# Editing a nanobody against a polyhydroxyalkanoic acid system protein

The target is a polyhydroxyalkanoic acid system protein from Gammaproteobacteria.

Target sequence: MSQQEQRVATIKISKQHNKPTEEIEELVDDLRNVLEGKYGCSCSRNGDELVIERRGVNGLVKLGDEKVDVDIKLGPMMGMFANQLKPFIEDQLDAHLNED

Starting nanobody, numbered sequentially along the chain: QVQLQESGGGLVQPGGSLRLSCAASGSILSFRMLGWYRQPPGKQREWVATISKKGIAMYADSVKGRFAISRDNAKNTVYLQMNDLKPEDTAVYYCNALGRKGRSWGQGTQVTVSS

Backbone model:
Amino acid sequence: MSQQEQRVATIKISKQHNKPTEEIEELVDDLRNVLEGKYGCSCSRNGDELVIERRGVNGLVKLGDEKVDVDIKLGPMMGMFANQLKPFIEDQLDAHLNED
Amino acid sequence: QVQLQESGGGLVQPGGSLRLSCAASGSILSFRMLGWYRQPPGKQREWVATISKKGIAMYADSVKGRFAISRDNAKNTVYLQMNDLKPEDTAVYYCNALGRKGRSWGQGTQVTVSS
């Protein structure tokens, strides 16, 4: 690996919403299903935050009353993983938080 | 609320195949997400497969390469093709749909894999 190629990929997504708590908990459940069951992540809940951990992945989902913020940092060599993970997260947020 | 009804379960020998169907009482074009879950005997319900509105299919590692989720919009039906079945696949299988009014669950169909 070269230092020019050791870029940290970051997934940053912010989505506003007006959904009640039970729909936000459904979003959390669906994220955990795929993150743990397909991507091998360890997900833990700390209050209004979902912490996502895996070798080469450190992520945080903040579950606000009016928005959800996703910040996932990926280490070098994780480009293909990021290409799969970002659209998945966008699909989940759209499915749970958008009316359209 | 939209009603979901699973069918296609049954008794099958190890290595066999089954195709589960989930019929919806209305159009599935409006659903944002469709999926399959299962509840093995004495265990909690676990995720099996999901297909998003954009057509992205995801599978639990335990079924990857053996199961395939699909949808037929004209028939308002979601399918789970299950190949190379193993005794640990024994469970009640539930389909699930996320729509504008929240999540709907079917009543389940029993799959038993036994020699």

All structures and binding effects described here are predicted by computation, and none has been measured.

1. The first design makes the edit M58Y in CDR2, where the methionine rests against target K38 and F88. In the prediction, the mutant looks like an improvement, and it becomes the incumbent, the design on which further edits are made. Y58 keeps F88, trades K38 for V34 and hydrogen-bonds to target D91. Elsewhere, binder R32 lets go of target E99, and binder W47 of K38. Tyrosine probably suits the site because it offers both a ring for the hydrophobic residues and a hydroxyl for the carboxylate.

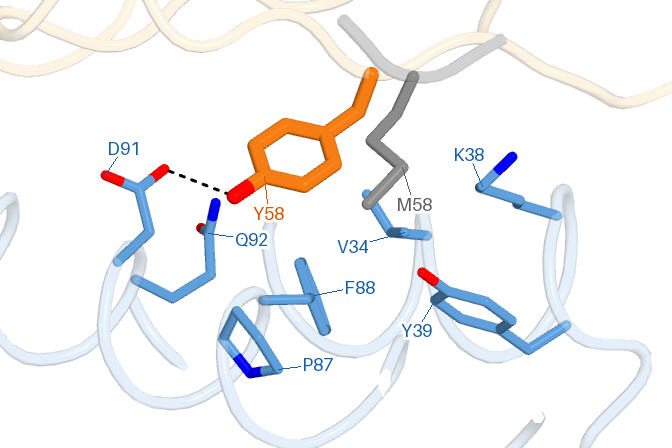
M58Y near target V34, K38, F88 and D91, with the old side chain gray, the new one orange and target residues blue. Dashes in these pictures mark polar contacts in a single prediction; a bond that most other predictions lack is treated as absent in the text.

2. M33Y replaces a CDR1 methionine that lies against target Q92 and A95. The change is predicted to hurt badly, and the incumbent stays. No reliable bound structure emerges, so there are no new contacts to inspect. A rigid ring may fit poorly where a flexible chain follows the helix surface.

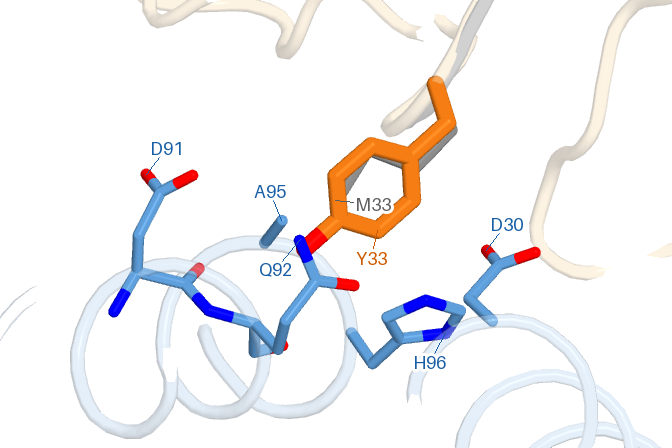
M33Y laid onto the earlier design's pose, near target Q92, A95 and H96.

3. This design combines R32Y in CDR1 with R100Y in CDR3. Binder R32 touches target A95, hydrogen-bonds to the backbone of target N98 and lies near the like-charged K19, while binder R100 only grazes target E23. Modelled with the target, the variant is seemingly a much weaker binder and is dropped. Its placement is uncertain. Losing positive charge beside an acidic surface could matter, as could the bulky rings, and neither edit can be blamed alone.

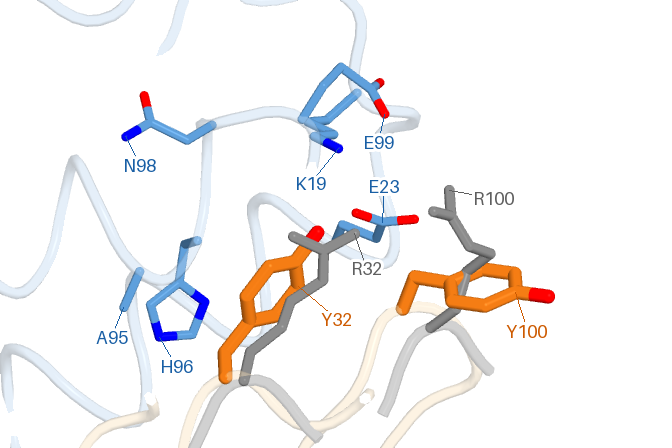
R32Y and R100Y laid onto the earlier design's pose, near target K19, E23, A95 and N98.

4. Y58H is paired with L98V. Binder Y58 touches target V34, F88 and D91, and binder L98, in CDR3, leans on target H96. The predicted consequence is weakened binding, so neither edit is kept. H58 retains F88 and the hydrogen bond to D91 but misses V34. V98 touches target E26 instead of H96, which binder R32 now contacts. Both replacements are smaller, and either may leave the interface less well filled.

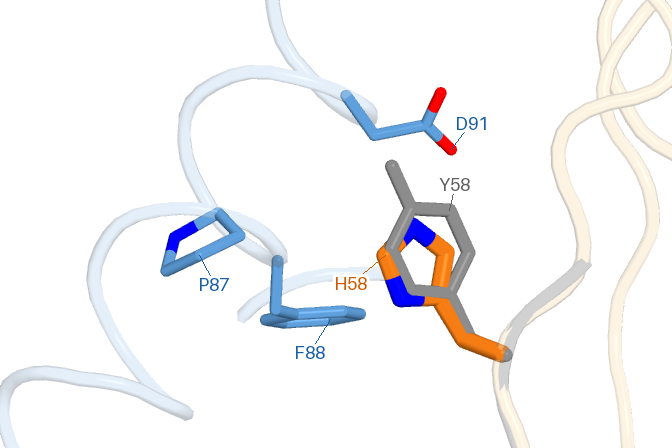
Y58H near target P87, F88 and D91, with the old binder laid onto the new pose.

5. R32Q and R100K alter the arginine beside target K19, A95 and N98 and the arginine at the edge of target E23. The prediction is essentially no change in binding, and the incumbent stands. Q32 keeps only the contact with A95, while K100 forms a salt bridge with the target's terminal D100. Neither arginine appears indispensable, although a gain at one position could mask a loss at the other.

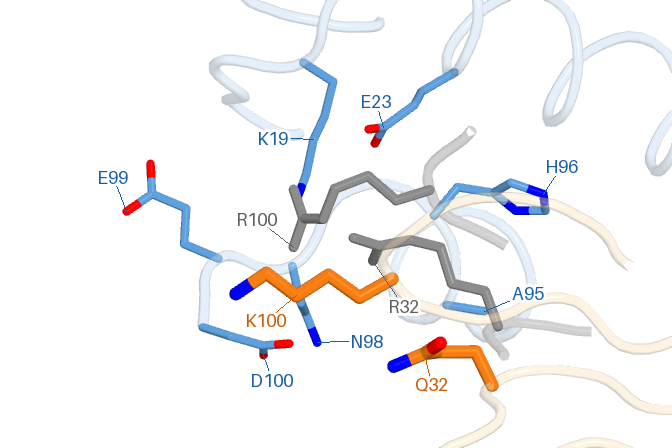
R32Q and R100K near target K19, A95, N98 and D100.

6. Here R32Y accompanies R103E. Binder R32 contacts target A95 and N98, and R103, in CDR3, forms a salt bridge with target D30. Against the target, the variant shows a large predicted loss in affinity and is discarded. The model finds no dependable way to seat it. A glutamate facing D30 would turn attraction into repulsion, but R32Y also appears in design 3 and may share responsibility.

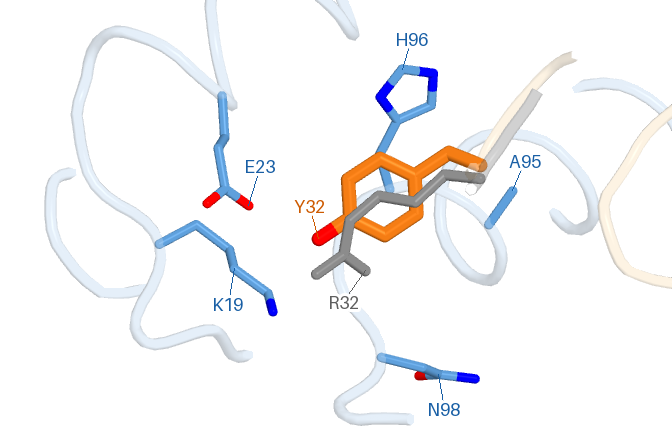
R32Y laid onto the earlier design's pose, near target K19, A95 and N98.

7. Y58W enlarges the ring that lies on target V34 and F88 and removes the hydroxyl bonded to D91. The mutant looks like a step backward in the model, and tyrosine stays. W58 covers V34, K38 and F88 but makes no hydrogen bond to D91. Broader packing apparently does not make up for that polar contact.

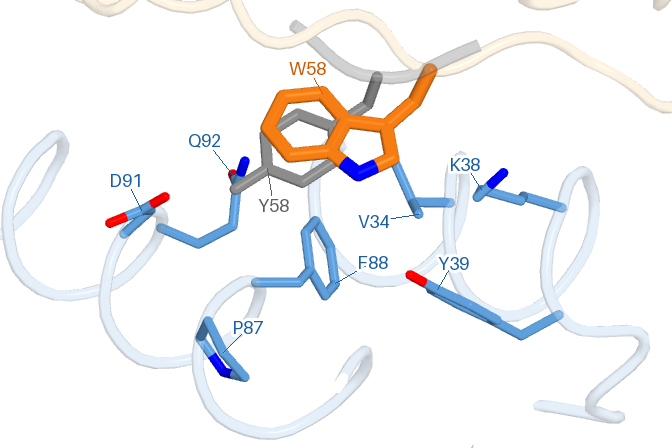
Y58W near target V34, K38, F88 and D91.

8. S52E and Y58F change two CDR2 residues that both hydrogen-bond to target D91, with Y58 also touching V34 and F88. Together they seem to hurt predicted binding severely and are rejected. The complex cannot be modelled with confidence. D91 would lose both hydroxyl partners and acquire a negatively charged neighbour, a plausible cause that cannot be divided between the edits.

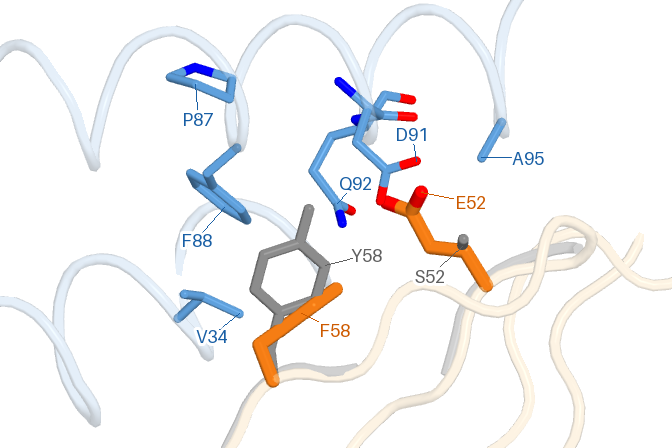
Y58F and S52E laid onto the earlier design's pose, near target V34, F88 and D91.

9. R103V puts a short, branched side chain in place of the arginine paired with target D30. Modelled in complex, this variant appears to bind far more weakly, so R103 remains. No convincing binding position is found. Because the edit stands alone, it shows that the prediction depends on R103, most likely through its salt bridge.

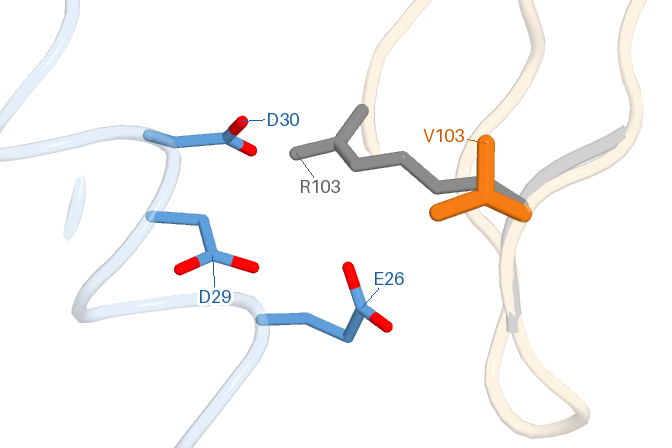
R103V laid onto the earlier design's pose, near target E26, D29 and D30.

10. R103Y exchanges the same partner of target D30 for a large residue able to donate a hydrogen bond. The computed consequence is greatly weakened binding, and the incumbent is unchanged. Again the nanobody has no well-defined placement. Size and a hydroxyl seem to be no substitute for positive charge beside this acidic helix.

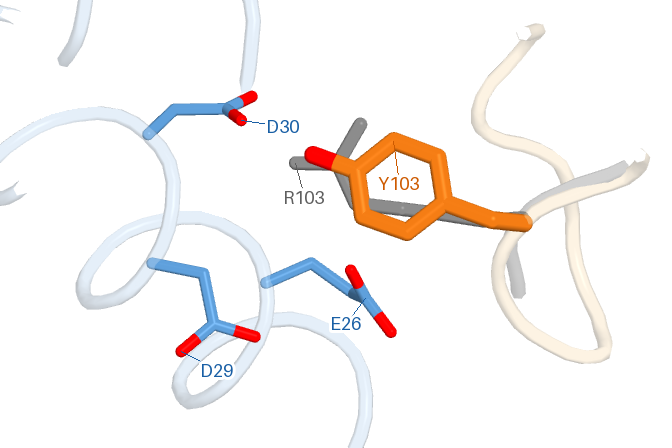
R103Y laid onto the earlier design's pose, near target E26, D29 and D30.

11. Y58R introduces a positive charge where tyrosine touches target V34 and F88 and bonds to D91. The result is predicted to be a far worse binder and is set aside. No trustworthy complex is obtained. Arginine could in principle pair with D91, but it probably serves the hydrophobic patch poorly and would sit near the positive target K38.

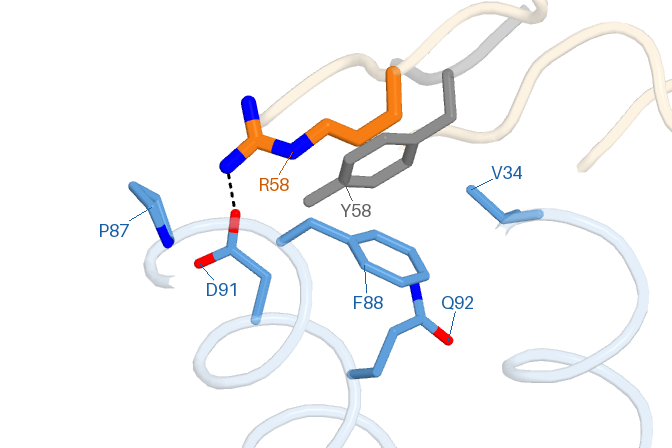
Y58R near target V34, F88 and D91.

12. L98Q makes a polar residue of the leucine resting on target H96. The variant registers a loss in predicted affinity, and leucine is retained. Q98 still touches H96 and adds hydrogen bonds to target E23 and E26, while binder R100 gains a salt bridge with target D100. The added contacts do not explain the decline. One possibility is that they fail to repay the cost of stripping water from polar groups.

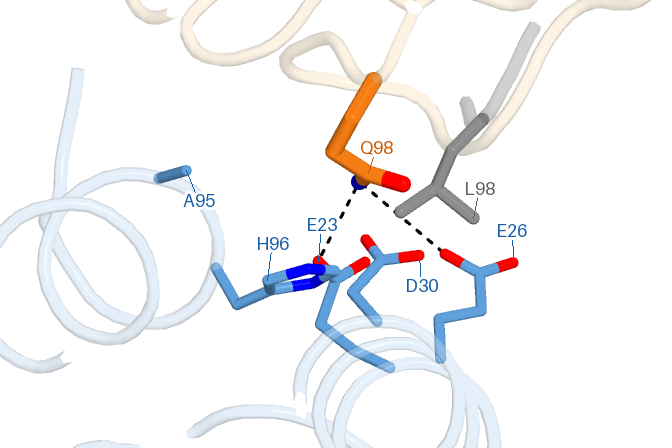
L98Q near target E23, E26 and H96.

13. I56N alters a CDR2 residue that just brushes target D91, and R103N alters the salt-bridge partner of target D30. In the model, the double mutant looks like a long step backward and is not carried on. Its docking is unresolved. Given designs 9 and 10, losing R103 is probably enough to account for this, so little is learned about I56N.

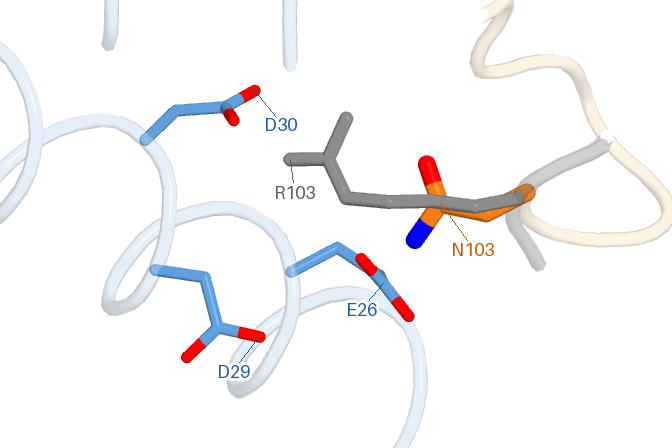
R103N laid onto the earlier design's pose, near target E26, D29 and D30.

14. A57T in CDR2 is combined with G102R in CDR3. Binder A57 has no persistent contact with the target, and G102 scarcely reaches target E26. The pair is predicted to help, and this design, which retains Y58, becomes the incumbent. Neither new side chain holds a stable contact, although binder W47 regains target K38. The effect may be indirect, through loop shape or added positive charge near the acidic helix, and neither edit can claim it alone.

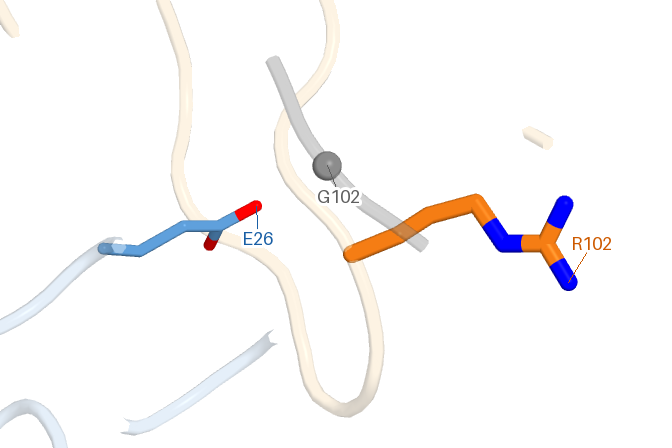
G102R near target E26.

15. Y59F removes the hydroxyl from a CDR2 residue that grazes target K38, and L98F enlarges the leucine, which in the incumbent touches both target E26 and H96. Modelled with the target, the variant is seemingly a weaker binder and is passed over. Both phenylalanines keep their predecessors' contacts, but binder S52 loses its hydrogen bond to target D91. Either edit may shift the nanobody enough to disturb that bond.

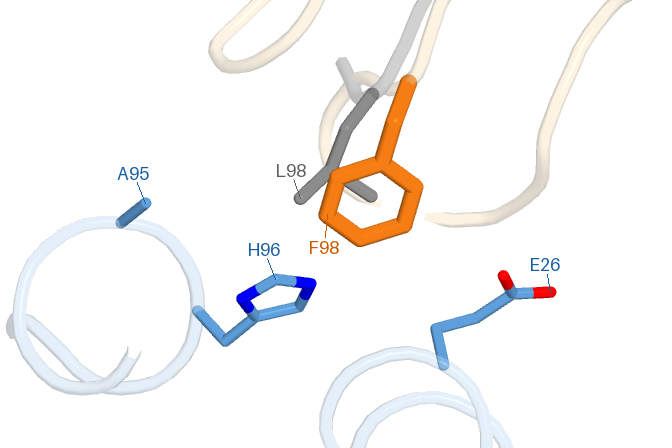
L98F near target E26, A95 and H96.

16. R100Q and R103L remove two CDR3 charges. Binder R100 is marginally in contact with target E23, while R103 now lies along target E26 and forms salt bridges with both E26 and D30. The expected consequence is sharply weakened binding, and both arginines stay. The model gives no credible arrangement of the two proteins. This matches every other replacement of R103 and leaves the role of R100Q unknown.

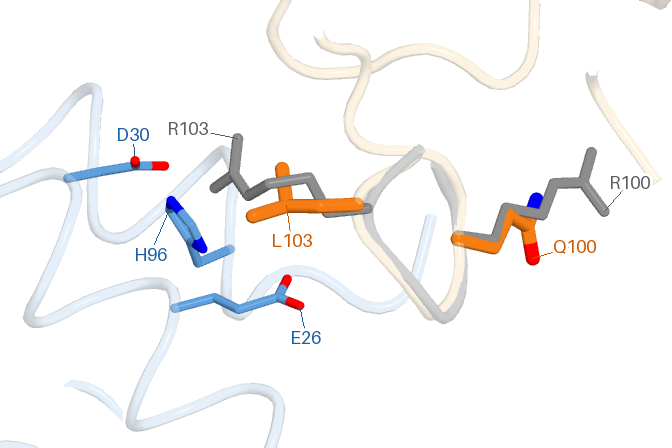
R103L and R100Q laid onto the earlier design's pose, near target E26, D30 and H96.

17. I56V shortens the residue brushing target D91, and Y58L replaces the tyrosine that spans V34, F88 and D91. The prediction is a much worse binder, so the incumbent holds. V56 makes no lasting contact, and L58 touches K38 and F88 but neither V34 nor D91. Binder S52 also loses its bond to D91, W47 leaves target G37, and R32 loses a hydrogen bond to the backbone of target H96. The pair seems to loosen the wider interface, perhaps because D91 is no longer held.

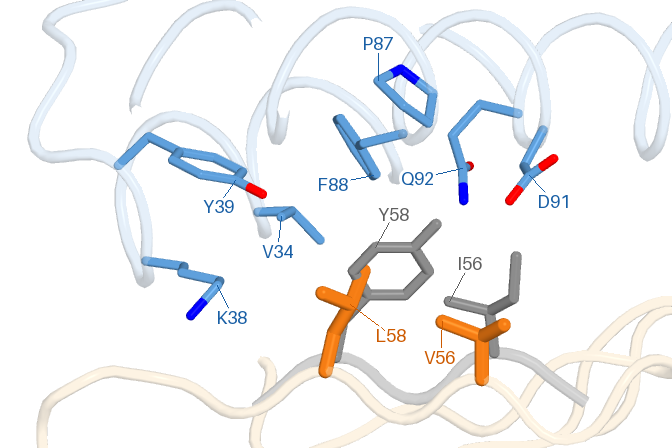
Y58L and I56V near target V34, K38, F88 and D91.

18. M33F places a ring where the methionine now touches target Q92 and H96. Against the target, the variant shows a computed loss in affinity and is not adopted. F33 lies on D91, Q92 and A95 and leaves H96. Binder R32 moves away from target K19 and loses its bond to the H96 backbone, while target K38 trades contact with binder W47 for Y58. Together with design 2, this suggests that a ring at position 33 disturbs the fit.

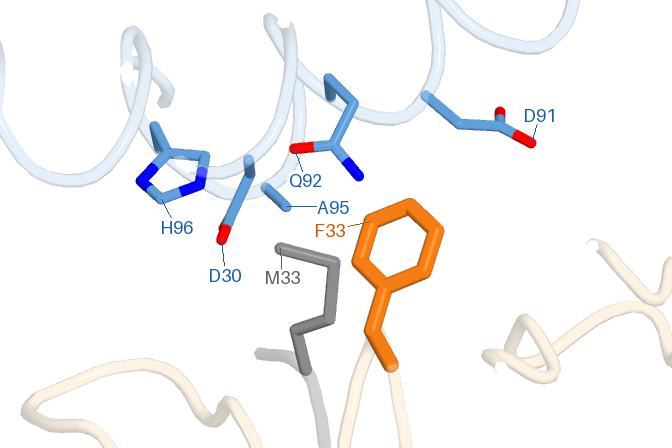
M33F near target D91, Q92, A95 and H96.

19. Y59T substitutes a small polar residue for the tyrosine that grazes target K38. The mutant looks like a large improvement in the prediction and becomes the incumbent. T59 itself still makes only glancing contact with K38, but binder K64 no longer sits close to that lysine. Relief of repulsion between the two positive charges may contribute, although the direct contacts do little to explain so large a gain.

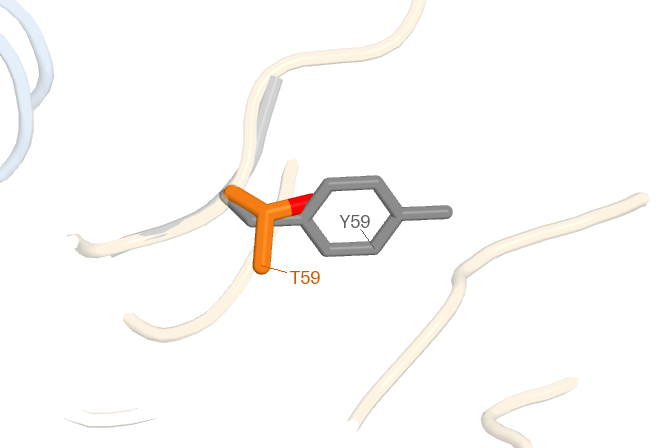
Y59T, with no target residue near enough to be drawn.

The best design overall is design 19, which carries A57T, M58Y, Y59T and G102R. It is predicted to bind far better than the starting nanobody, with a confidently modelled interface.

Final sequence: QVQLQESGGGLVQPGGSLRLSCAASGSILSFRMLGWYRQPPGKQREWVATISKKGITYTADSVKGRFAISRDNAKNTVYLQMNDLKPEDTAVYYCNALGRKRRSWGQGTQVTVSS

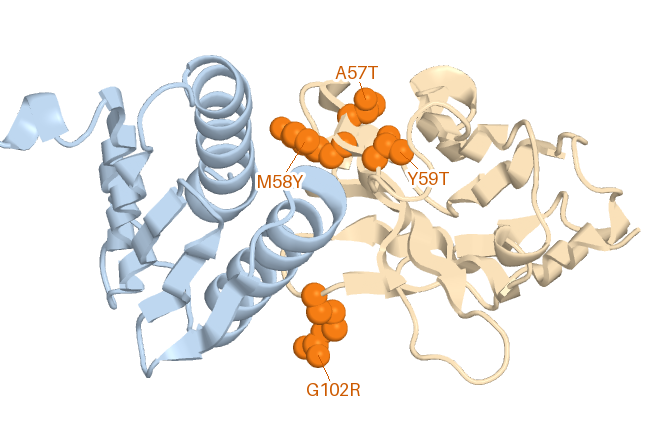
The final complex, with the target pale blue, the binder pale orange and side chains that differ from the start as orange spheres.

The predictions favor a binder that meets the target's acidic helical residues with positive charges and hydrogen-bond donors. Binder R103 pairs with target E26 and D30, and every design lacking it fares far worse. In the final model, binder K54, R32 and R100 add salt bridges to target D94, E23 and D100, respectively, although R32 and R100 tolerate a joint change to glutamine and lysine. At binder position 58, tyrosine is preferred, apparently because it covers target V34 and F88 while joining binder S52 in hydrogen bonding to D91.

Around these positions, the predictions favor flexible methionine at binder position 33, leucine at 98 against target E26 and H96, and threonine over tyrosine at 59. T57 and R102 are supported only as a pair. In the framework, binder W47 covers the target helix from N33 to K38, Y37 hydrogen-bonds to target N33, and D61 makes a backbone hydrogen bond with target G37, but no design tests these residues.

The edits to avoid are those that remove the charge at binder position 103, put a ring at 33, replace Y58 or deprive target D91 of its hydroxyl partners. Additional contacts are no guarantee of progress, since glutamine at 98 adds hydrogen bonds and still lowers the predicted affinity.